Designing a nanobody against CutA

The target is the bacterial divalent-cation tolerance protein CutA: MSEHYVLFITTGSKEEADKISRGLVEDKLAFCVNAIPGIQSTYYWEGKIHVDEEFLLIVKTRKDRYDALETWVKINHSYEVPEIIALPIEQGLPAYLSGIDDWVTKKE

The starting binder is a nanobody of 116 residues: EVQLVESGGGQVETGGSLRLSCQASGSPLSDYVMAWFRQRPGKEREFVATINKDGDIPTYGSSVKGRFTISRDNAKSTVYLQMNSLKPEDTAVYYCYADLGLYSSWGQGTQVTVSS

Predicted complex (target, then binder):
Amino acid sequence: MSEHYVLFITTGSKEEADKISRGLVEDKLAFCVNAIPGIQSTYYWEGKIHVDEEFLLIVKTRKDRYDALETWVKINHSYEVPEIIALPIEQGLPAYLSGIDDWVTKKE
Amino acid sequence: EVQLVESGGGQVETGGSLRLSCQASGSPLSDYVMAWFRQRPGKEREFVATINKDGDIPTYGSSVKGRFTISRDNAKSTVYLQMNSLKPEDTAVYYCYADLGLYSSWGQGTQVTVSS
Repeated sequence: MSEHYVLFITTGSKEEADKISRGLVEDKLAFCVNAIPGIQSTYYWEGKIHVDEEFLLIVKTRKDRYDALETWVKINHSYEVPEIIALPIEQGLPAYLSGIDDWVTKKE
Repeated sequence: EVQLVESGGGQVETGGSLRLSCQASGSPLSDYVMAWFRQRPGKEREFVATINKDGDIPTYGSSVKGRFTISRDNAKSTVYLQMNSLKPEDTAVYYCYADLGLYSSWGQGTQVTVSS
């Protein structure tokens, strides 16, 4: 059973991407967040196909932080239903996975 | 739909303690991830703490870690926030928040004032 998650979160602006990335790491809900600008999102909404330019956040954390992370993002995201999906990390460099554990479980 | 009512706010001197309660009604508390947020004067709402459905995995914001403790008693439909070693910067309206995925609910807030 995987103890670590990689999450994908999309945002509509650089300002929001920066806010969410910084907040998740500062509050120890995530170890690392990569922000990828300039993604093209194609989706169906309200009877039409939409195409927008967005940011993709790739978030690394522990499985047991998911509930808190989801709650935090819902409050701090401008979208009412933000894209938040998670995949288990099946394998990773042991030192990197340990870094995730150390940061998100770290006391003050 | 769940309804949340906070209580336990008030005035306390620096270094003091308060215990906030959040009473839930309308749905079983065990269905929800529960959280506390606060809003300091002139600031945006700030994350304080969460507690998972089972009550065994708390998470804290960096400004309160080590001083505040979140807990829940699902049988009494209540979530608590024990606040120790209070500082003037902890002065805020504290809000209880319930998360059920697509649905969520806020309490009305309770004022905490920490005097120097």

Every structure and binding outcome here is a prediction from modelled interfaces, not a measurement. Residues are numbered sequentially along each chain, without an antibody numbering scheme, and mutations are always in the binder.

The site is mostly helical. At the start, the binder's CDR1 touches target D67, CDR2 lies against target L29, D64 and A68, and CDR3 meets target T71, K74 and I75. The framework takes part too: binder F37 and W106 rest on target I75, binder F47 lies on target D27 and W72, and binder E44 forms a salt bridge with target K19.

What is the expected binding outcome of T59H, in CDR2?

Result: Probably much improved binding. The threonine only packs against target L29 and A68. Histidine keeps both contacts, adds packing on target K28 and R65, and hydrogen-bonds to R65 and the backbone of D27 and K28. Its ring can both donate and accept hydrogen bonds, which likely suits this polar spot. Binder T50 also gains contact with target T71. This becomes the best design so far.

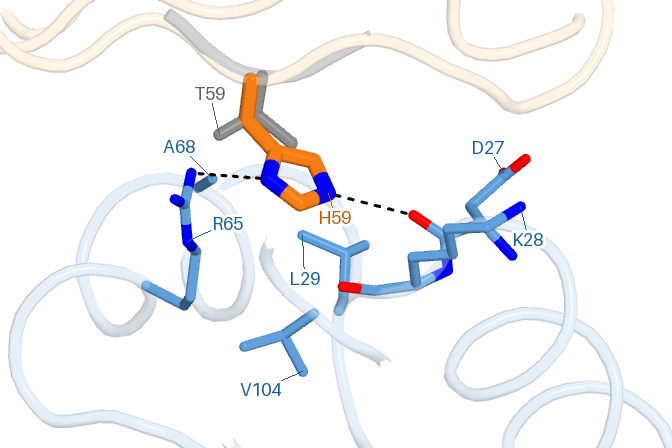
T59H beside target D27, K28, L29, R65 and A68, with the old side chain gray, the new one orange and target residues blue. These views use one predicted model apiece and draw its polar contacts as dashes; a bond that most other predictions lack is treated as absent in the text.

Would S104I, in CDR3, bind less well than the best design so far?

Result: Yes, far less well, by prediction. The serine only grazes target K74, and the isoleucine variant has no reliable pose. So slight a contact does not explain the drop. The serine stays.

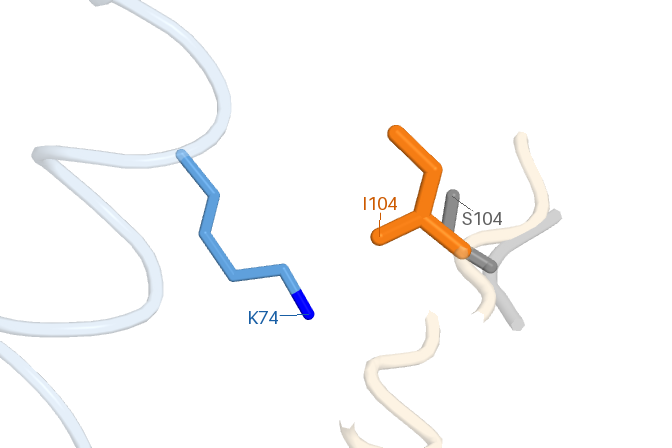
S104I near target K74.

Is the variant with D56S and H59T in CDR2, plus G101S and S104D in CDR3, a stronger binder?

Result: No, it is predicted to be much weaker, and the model cannot place it with confidence. Undoing H59 removes a well-connected side chain, a plausible cause, though the other mutations may contribute. Binder G101 had a backbone hydrogen bond to target K74, while D56 and S104 had little or no contact.

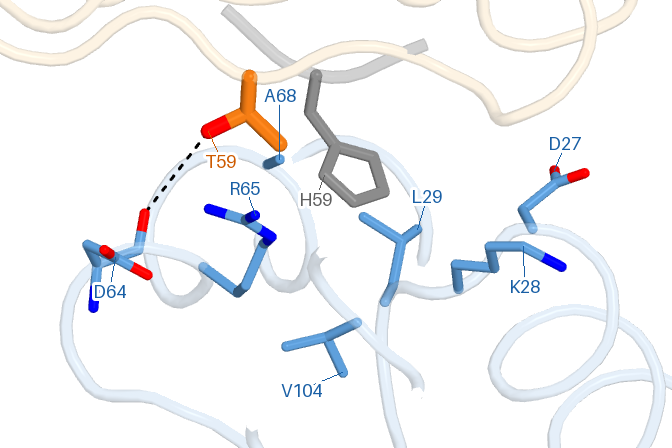
H59T among target D27, K28, L29, R65 and A68.

With A35L, in CDR1, is binding tightened or loosened?

Result: Greatly loosened, by the look of the model, which finds no convincing pose. The alanine just brushes target T71. There may be no room for leucine, either against the target or within the nanobody.

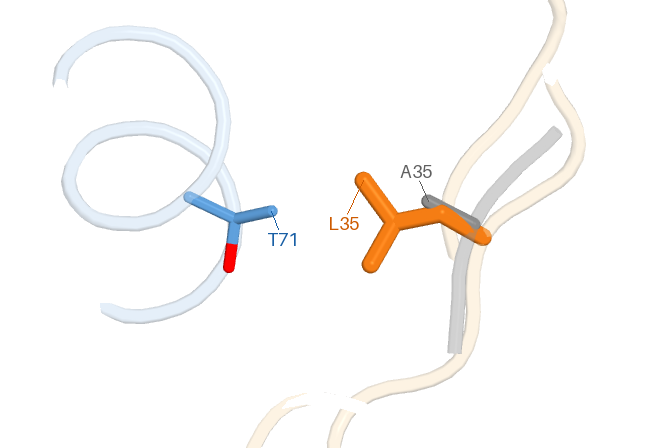
A35L near target T71.

What is the expected outcome of G101H with L102F, both in CDR3?

Result: Probably diminished binding. Position 101 keeps its backbone hydrogen bond to target K74, and position 102 has no steady contact before or after. The two rings add nothing visible, and the contacts leave the decline unexplained.

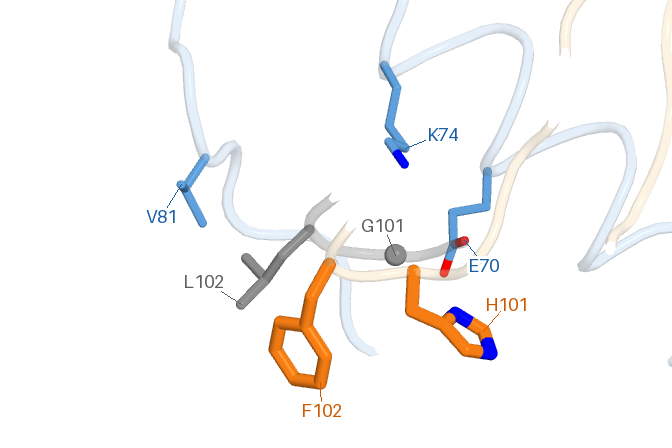
G101H and L102F with target E70, K74 and V81.

Would the CDR3 pair Y97W and G101Q bind less well than the best design so far?

Result: Yes, much less well in the prediction, with no dependable pose. Binder Y97 had been lying on target T71 and I75. The larger tryptophan may crowd that helix, but its effect cannot be separated from that of the glutamine.

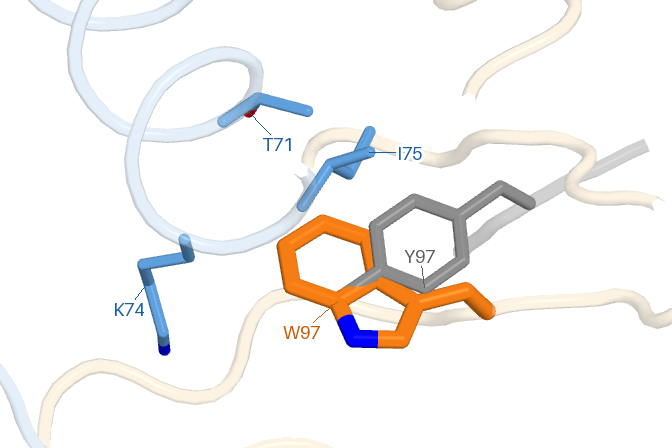
Y97W beside target T71, K74 and I75.

Does G101I with S104P, again in CDR3, make a stronger binder?

Result: No, a far weaker one is predicted, and its position on the target is uncertain. Both original residues lie by target K74. A branched side chain and a proline each restrict the backbone, so the loop may struggle to adopt its binding shape.

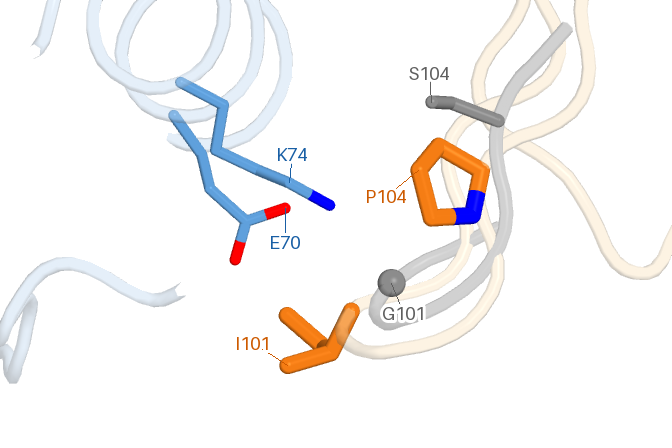
G101I and S104P near target E70 and K74.

With Y97L, D99N, L102F and S104I together in CDR3, is binding tightened or loosened?

Result: Tightened, according to the model. Binder D99 had a salt bridge with target K74 but sat close to the like charge of target E70. Neutral N99 gives up the bridge and hydrogen-bonds to target E70, T71 and K74, plausibly a better match for a patch of mixed charge. Binder L97 keeps the contact with target I75 while losing T71, I104 packs on target K74 and I75, and F102 just grazes K74.

No single mutation can take the credit. S104I did badly alone, so its effect appears to depend on its neighbours, perhaps on room left by the smaller residue at 97. All four are carried forward in the best design so far.

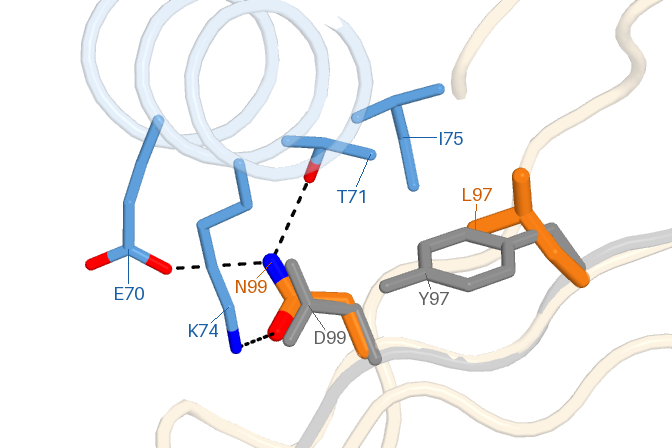
D99N and Y97L against target E70, T71, K74 and I75.

What is the expected outcome of V33F in CDR1 with L97I, N99G and Y103P in CDR3?

Result: Probably much diminished binding, with no trustworthy pose. Glycine cannot supply the side-chain hydrogen bonds of N99, and phenylalanine adds bulk where V33 met target D67. Either could hurt, as could a proline in the loop.

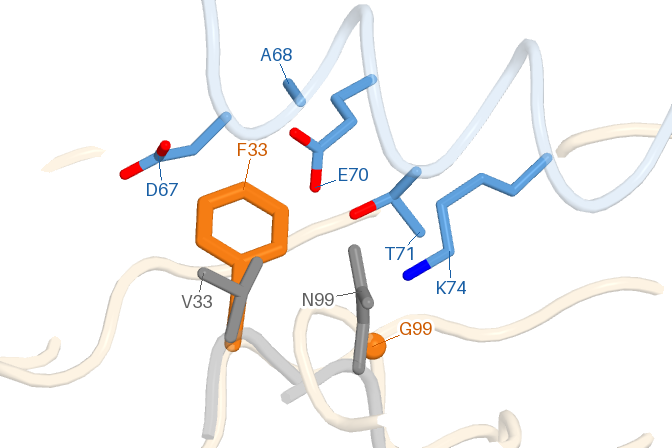
V33F and N99G with target D67, A68, E70, T71 and K74.

Would I57T with P58L, in CDR2, bind less well than the best design so far?

Result: Yes, it is predicted to bind less well. Threonine still touches target D64, L58 gains a backbone hydrogen bond to target R65, and binder F37 picks up target W72. These gains do not account for a decline. Losing proline's rigidity next to H59 is one possible cost.

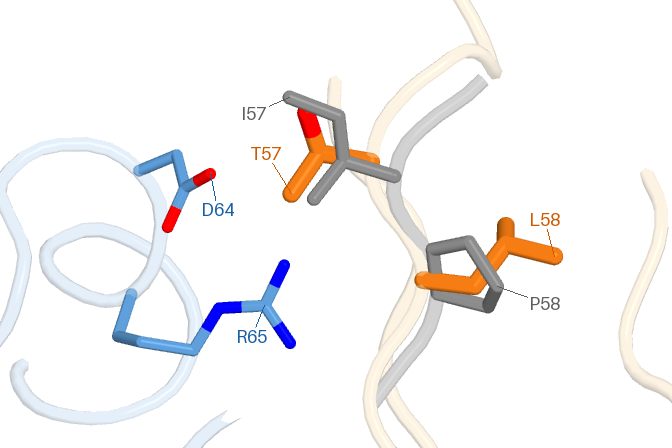
I57T and P58L beside target D64 and R65.

Is the H59Y variant, in CDR2, a stronger binder?

Result: No, it is computed to be much weaker. Tyrosine keeps the packing and the hydrogen bonds to the backbone of target D27 and K28, but loses the hydrogen bond to target R65. A new contact between binder F102 and target V81 does not compensate. Histidine's size and the placement of its nitrogens seem to matter more than simply having a ring.

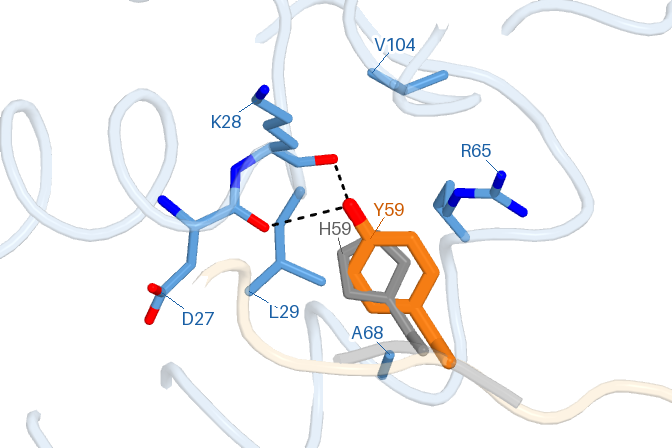
H59Y among target D27, K28, L29, R65 and A68.

With P58A in CDR2 and N99S, G101A and F102S in CDR3, is binding tightened or loosened?

Result: Loosened a great deal, by the look of the prediction. The shorter S99 bonds only to target K74, letting go of E70 and T71. Contacts at the other three positions are unchanged, which makes position 99 the leading suspect without isolating it.

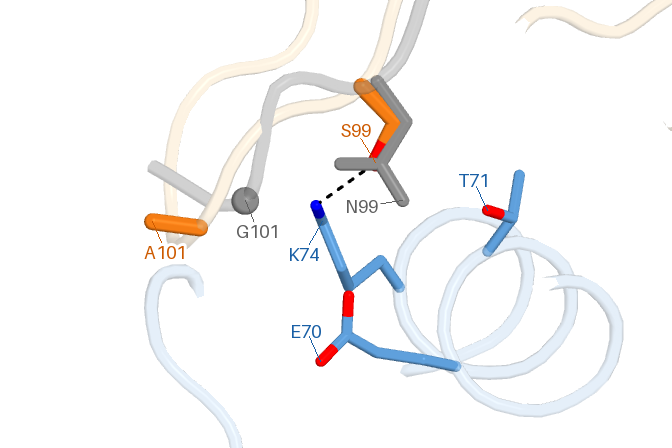
N99S and G101A near target E70, T71 and K74.

What is the expected outcome of T50Y, in CDR2?

Result: Probably diminished binding. The threonine sits against target A68 and T71. Tyrosine keeps A68 and trades T71 for D67, while binder H59 loses its own contact with A68. The large ring may disturb the close fit around that small alanine.

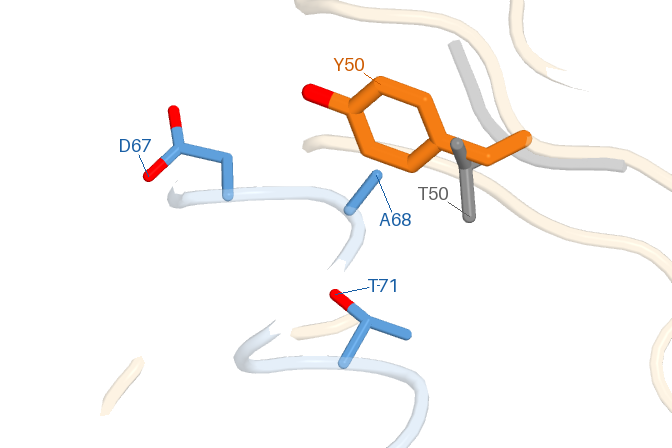
T50Y against target D67, A68 and T71.

Would L97I with I104Q, in CDR3, bind less well than the best design so far?

Result: Yes, far less well, the model suggests. Binder I97 still meets target I75, but Q104 only skims target T71, K74 and I75. Losing the nonpolar packing at 104 probably contributes, and new contacts from binder F37, N99 and F102 do not make up the difference.

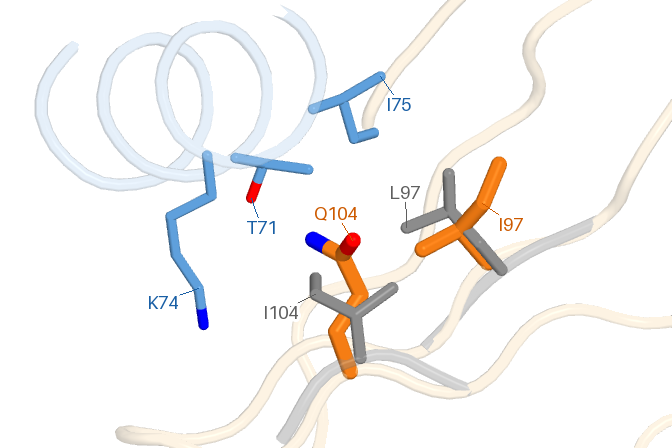
I104Q and L97I beside target T71, K74 and I75.

Do T50M and I57R in CDR2, with L97F and F102Y in CDR3, make a stronger binder?

Result: No, the prediction is much weaker binding, without a settled pose. All four side chains grow, including those at 50 and 97, which already rest on the target helix at A68, T71 and I75. Crowding is plausible, but no one mutation can be blamed.

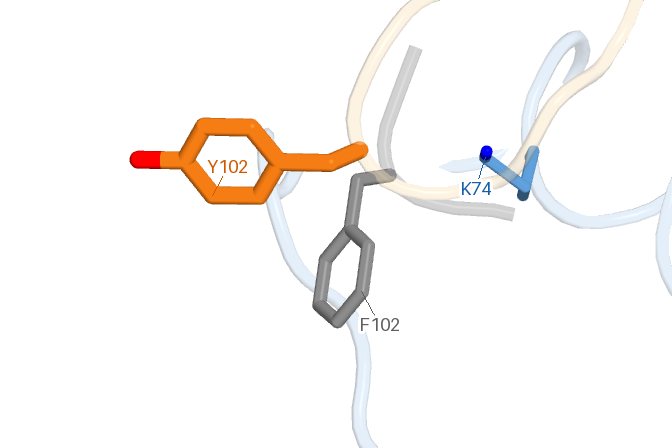
F102Y near target K74, with the variant laid onto the earlier design's pose.

With L100D and G101H, in CDR3, is binding tightened or loosened?

Result: Tightened, going by the model. Binder G101 offered a backbone hydrogen bond to target K74. H101 instead packs on target E70 and hydrogen-bonds to it, a natural pairing of histidine with a carboxylate. Binder P58 also gains a backbone bond to target R65. Position 100 has no steady contact either way, though aspartate may suit an exposed position better than leucine.

G101H made no such contact with E70 in the earlier loop, so the surrounding residues seem to matter. Both mutations join the best design so far.

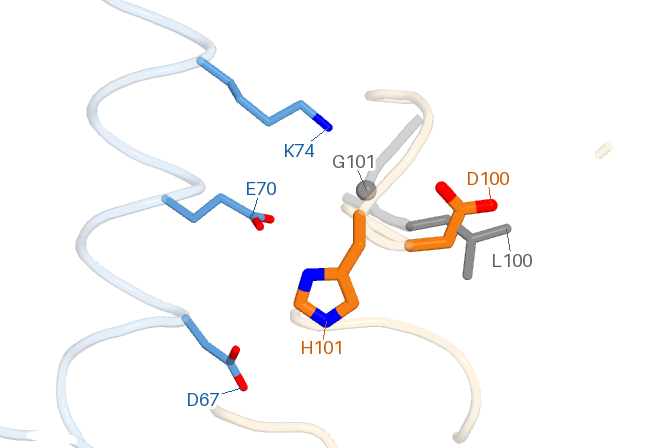
G101H and L100D with target D67, E70 and K74.

What is the expected outcome of L97I alone, in CDR3?

Result: Probably unchanged binding. Leucine and isoleucine both pack on target I75, and either medium-sized aliphatic side chain seems to serve. The leucine stays.

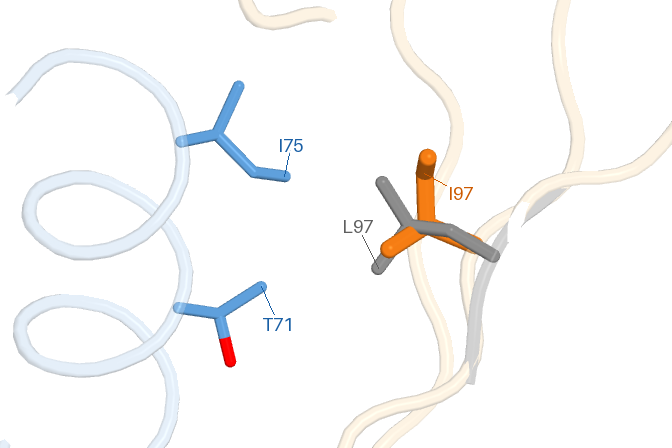
L97I beside target T71 and I75.

Would V33A, in CDR1, bind less well than the best design so far?

Result: Yes, less well, by prediction. Valine packs on target D67, whereas alanine hardly reaches D67 or T71. Binder T50, P58 and H59 each lose a contact too, although I57 and framework K65 each gain one. The valine may help seat CDR2 on the helix.

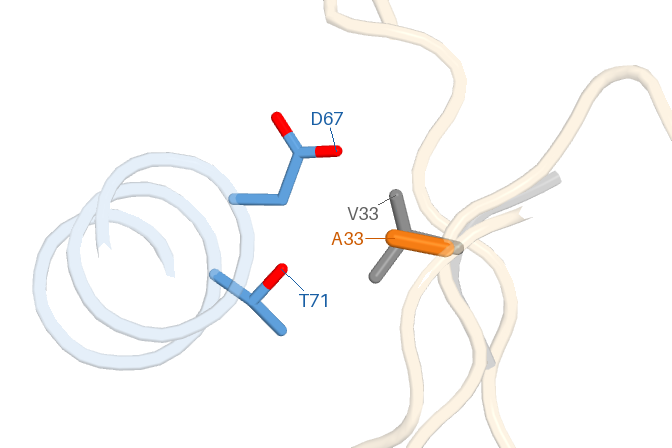
V33A near target D67 and T71.

Is I104Q alone, in CDR3, a stronger binder?

Result: No, it is expected to be weaker. Glutamine gains a hydrogen bond to target K74 but gives up packing on K74 and I75. In this version of the loop, nonpolar contact seems worth more. Binder K65 also gains contact with target E108 while coming close to the like charge of target K28.

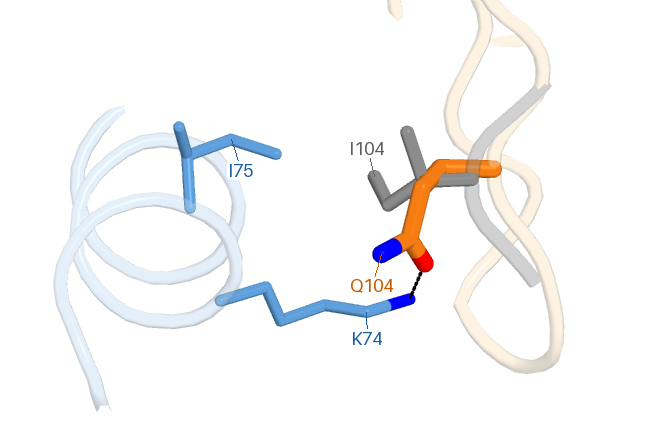
I104Q beside target K74 and I75.

The best design overall carries T59H, Y97L, D99N, L100D, G101H, L102F and S104I. It has a confidently modelled interface and is predicted to bind far better than the start.

Its sequence is: EVQLVESGGGQVETGGSLRLSCQASGSPLSDYVMAWFRQRPGKEREFVATINKDGDIPHYGSSVKGRFTISRDNAKSTVYLQMNSLKPEDTAVYYCLANDHFYISWGQGTQVTVSS

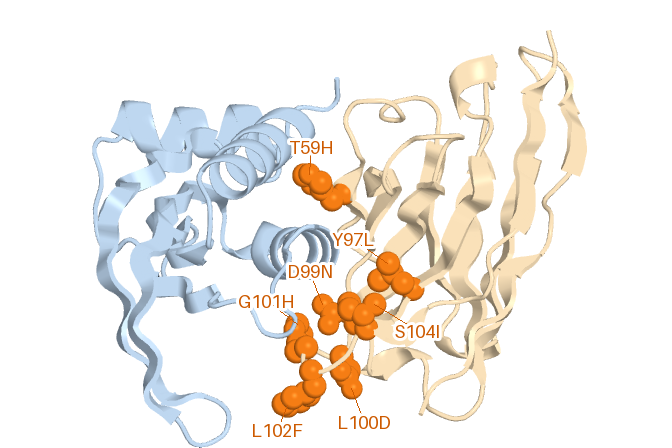
The final complex, with the target pale blue, the binder pale orange and side chains that differ from the start as orange spheres.

So what does CutA want from a binder? The predictions most clearly favor histidine at binder position 59, where it bonds to target R65 and the backbone of D27 and K28. Both threonine and tyrosine fare much worse. Along the target helix, they favor hydrogen-bonding side chains facing E70, T71 and K74, supplied by binder N99 and H101, and nonpolar cover for I75, supplied by leucine or isoleucine at 97 and isoleucine at 104 alongside framework F37 and W106. These CDR3 residues gain their advantage in combination and may not transfer singly.

The predictions also favor modest side chains at binder V33, A35 and T50. Framework E44, F47, S62 and K65 complete the interface, though none was varied. The changes to avoid are added bulk at 35 or 50, trimming 33 to alanine, and exchanging the packing at 104 for a polar contact. Variants that shorten 99 or put new prolines in CDR3 also fare poorly, though always in company with other mutations.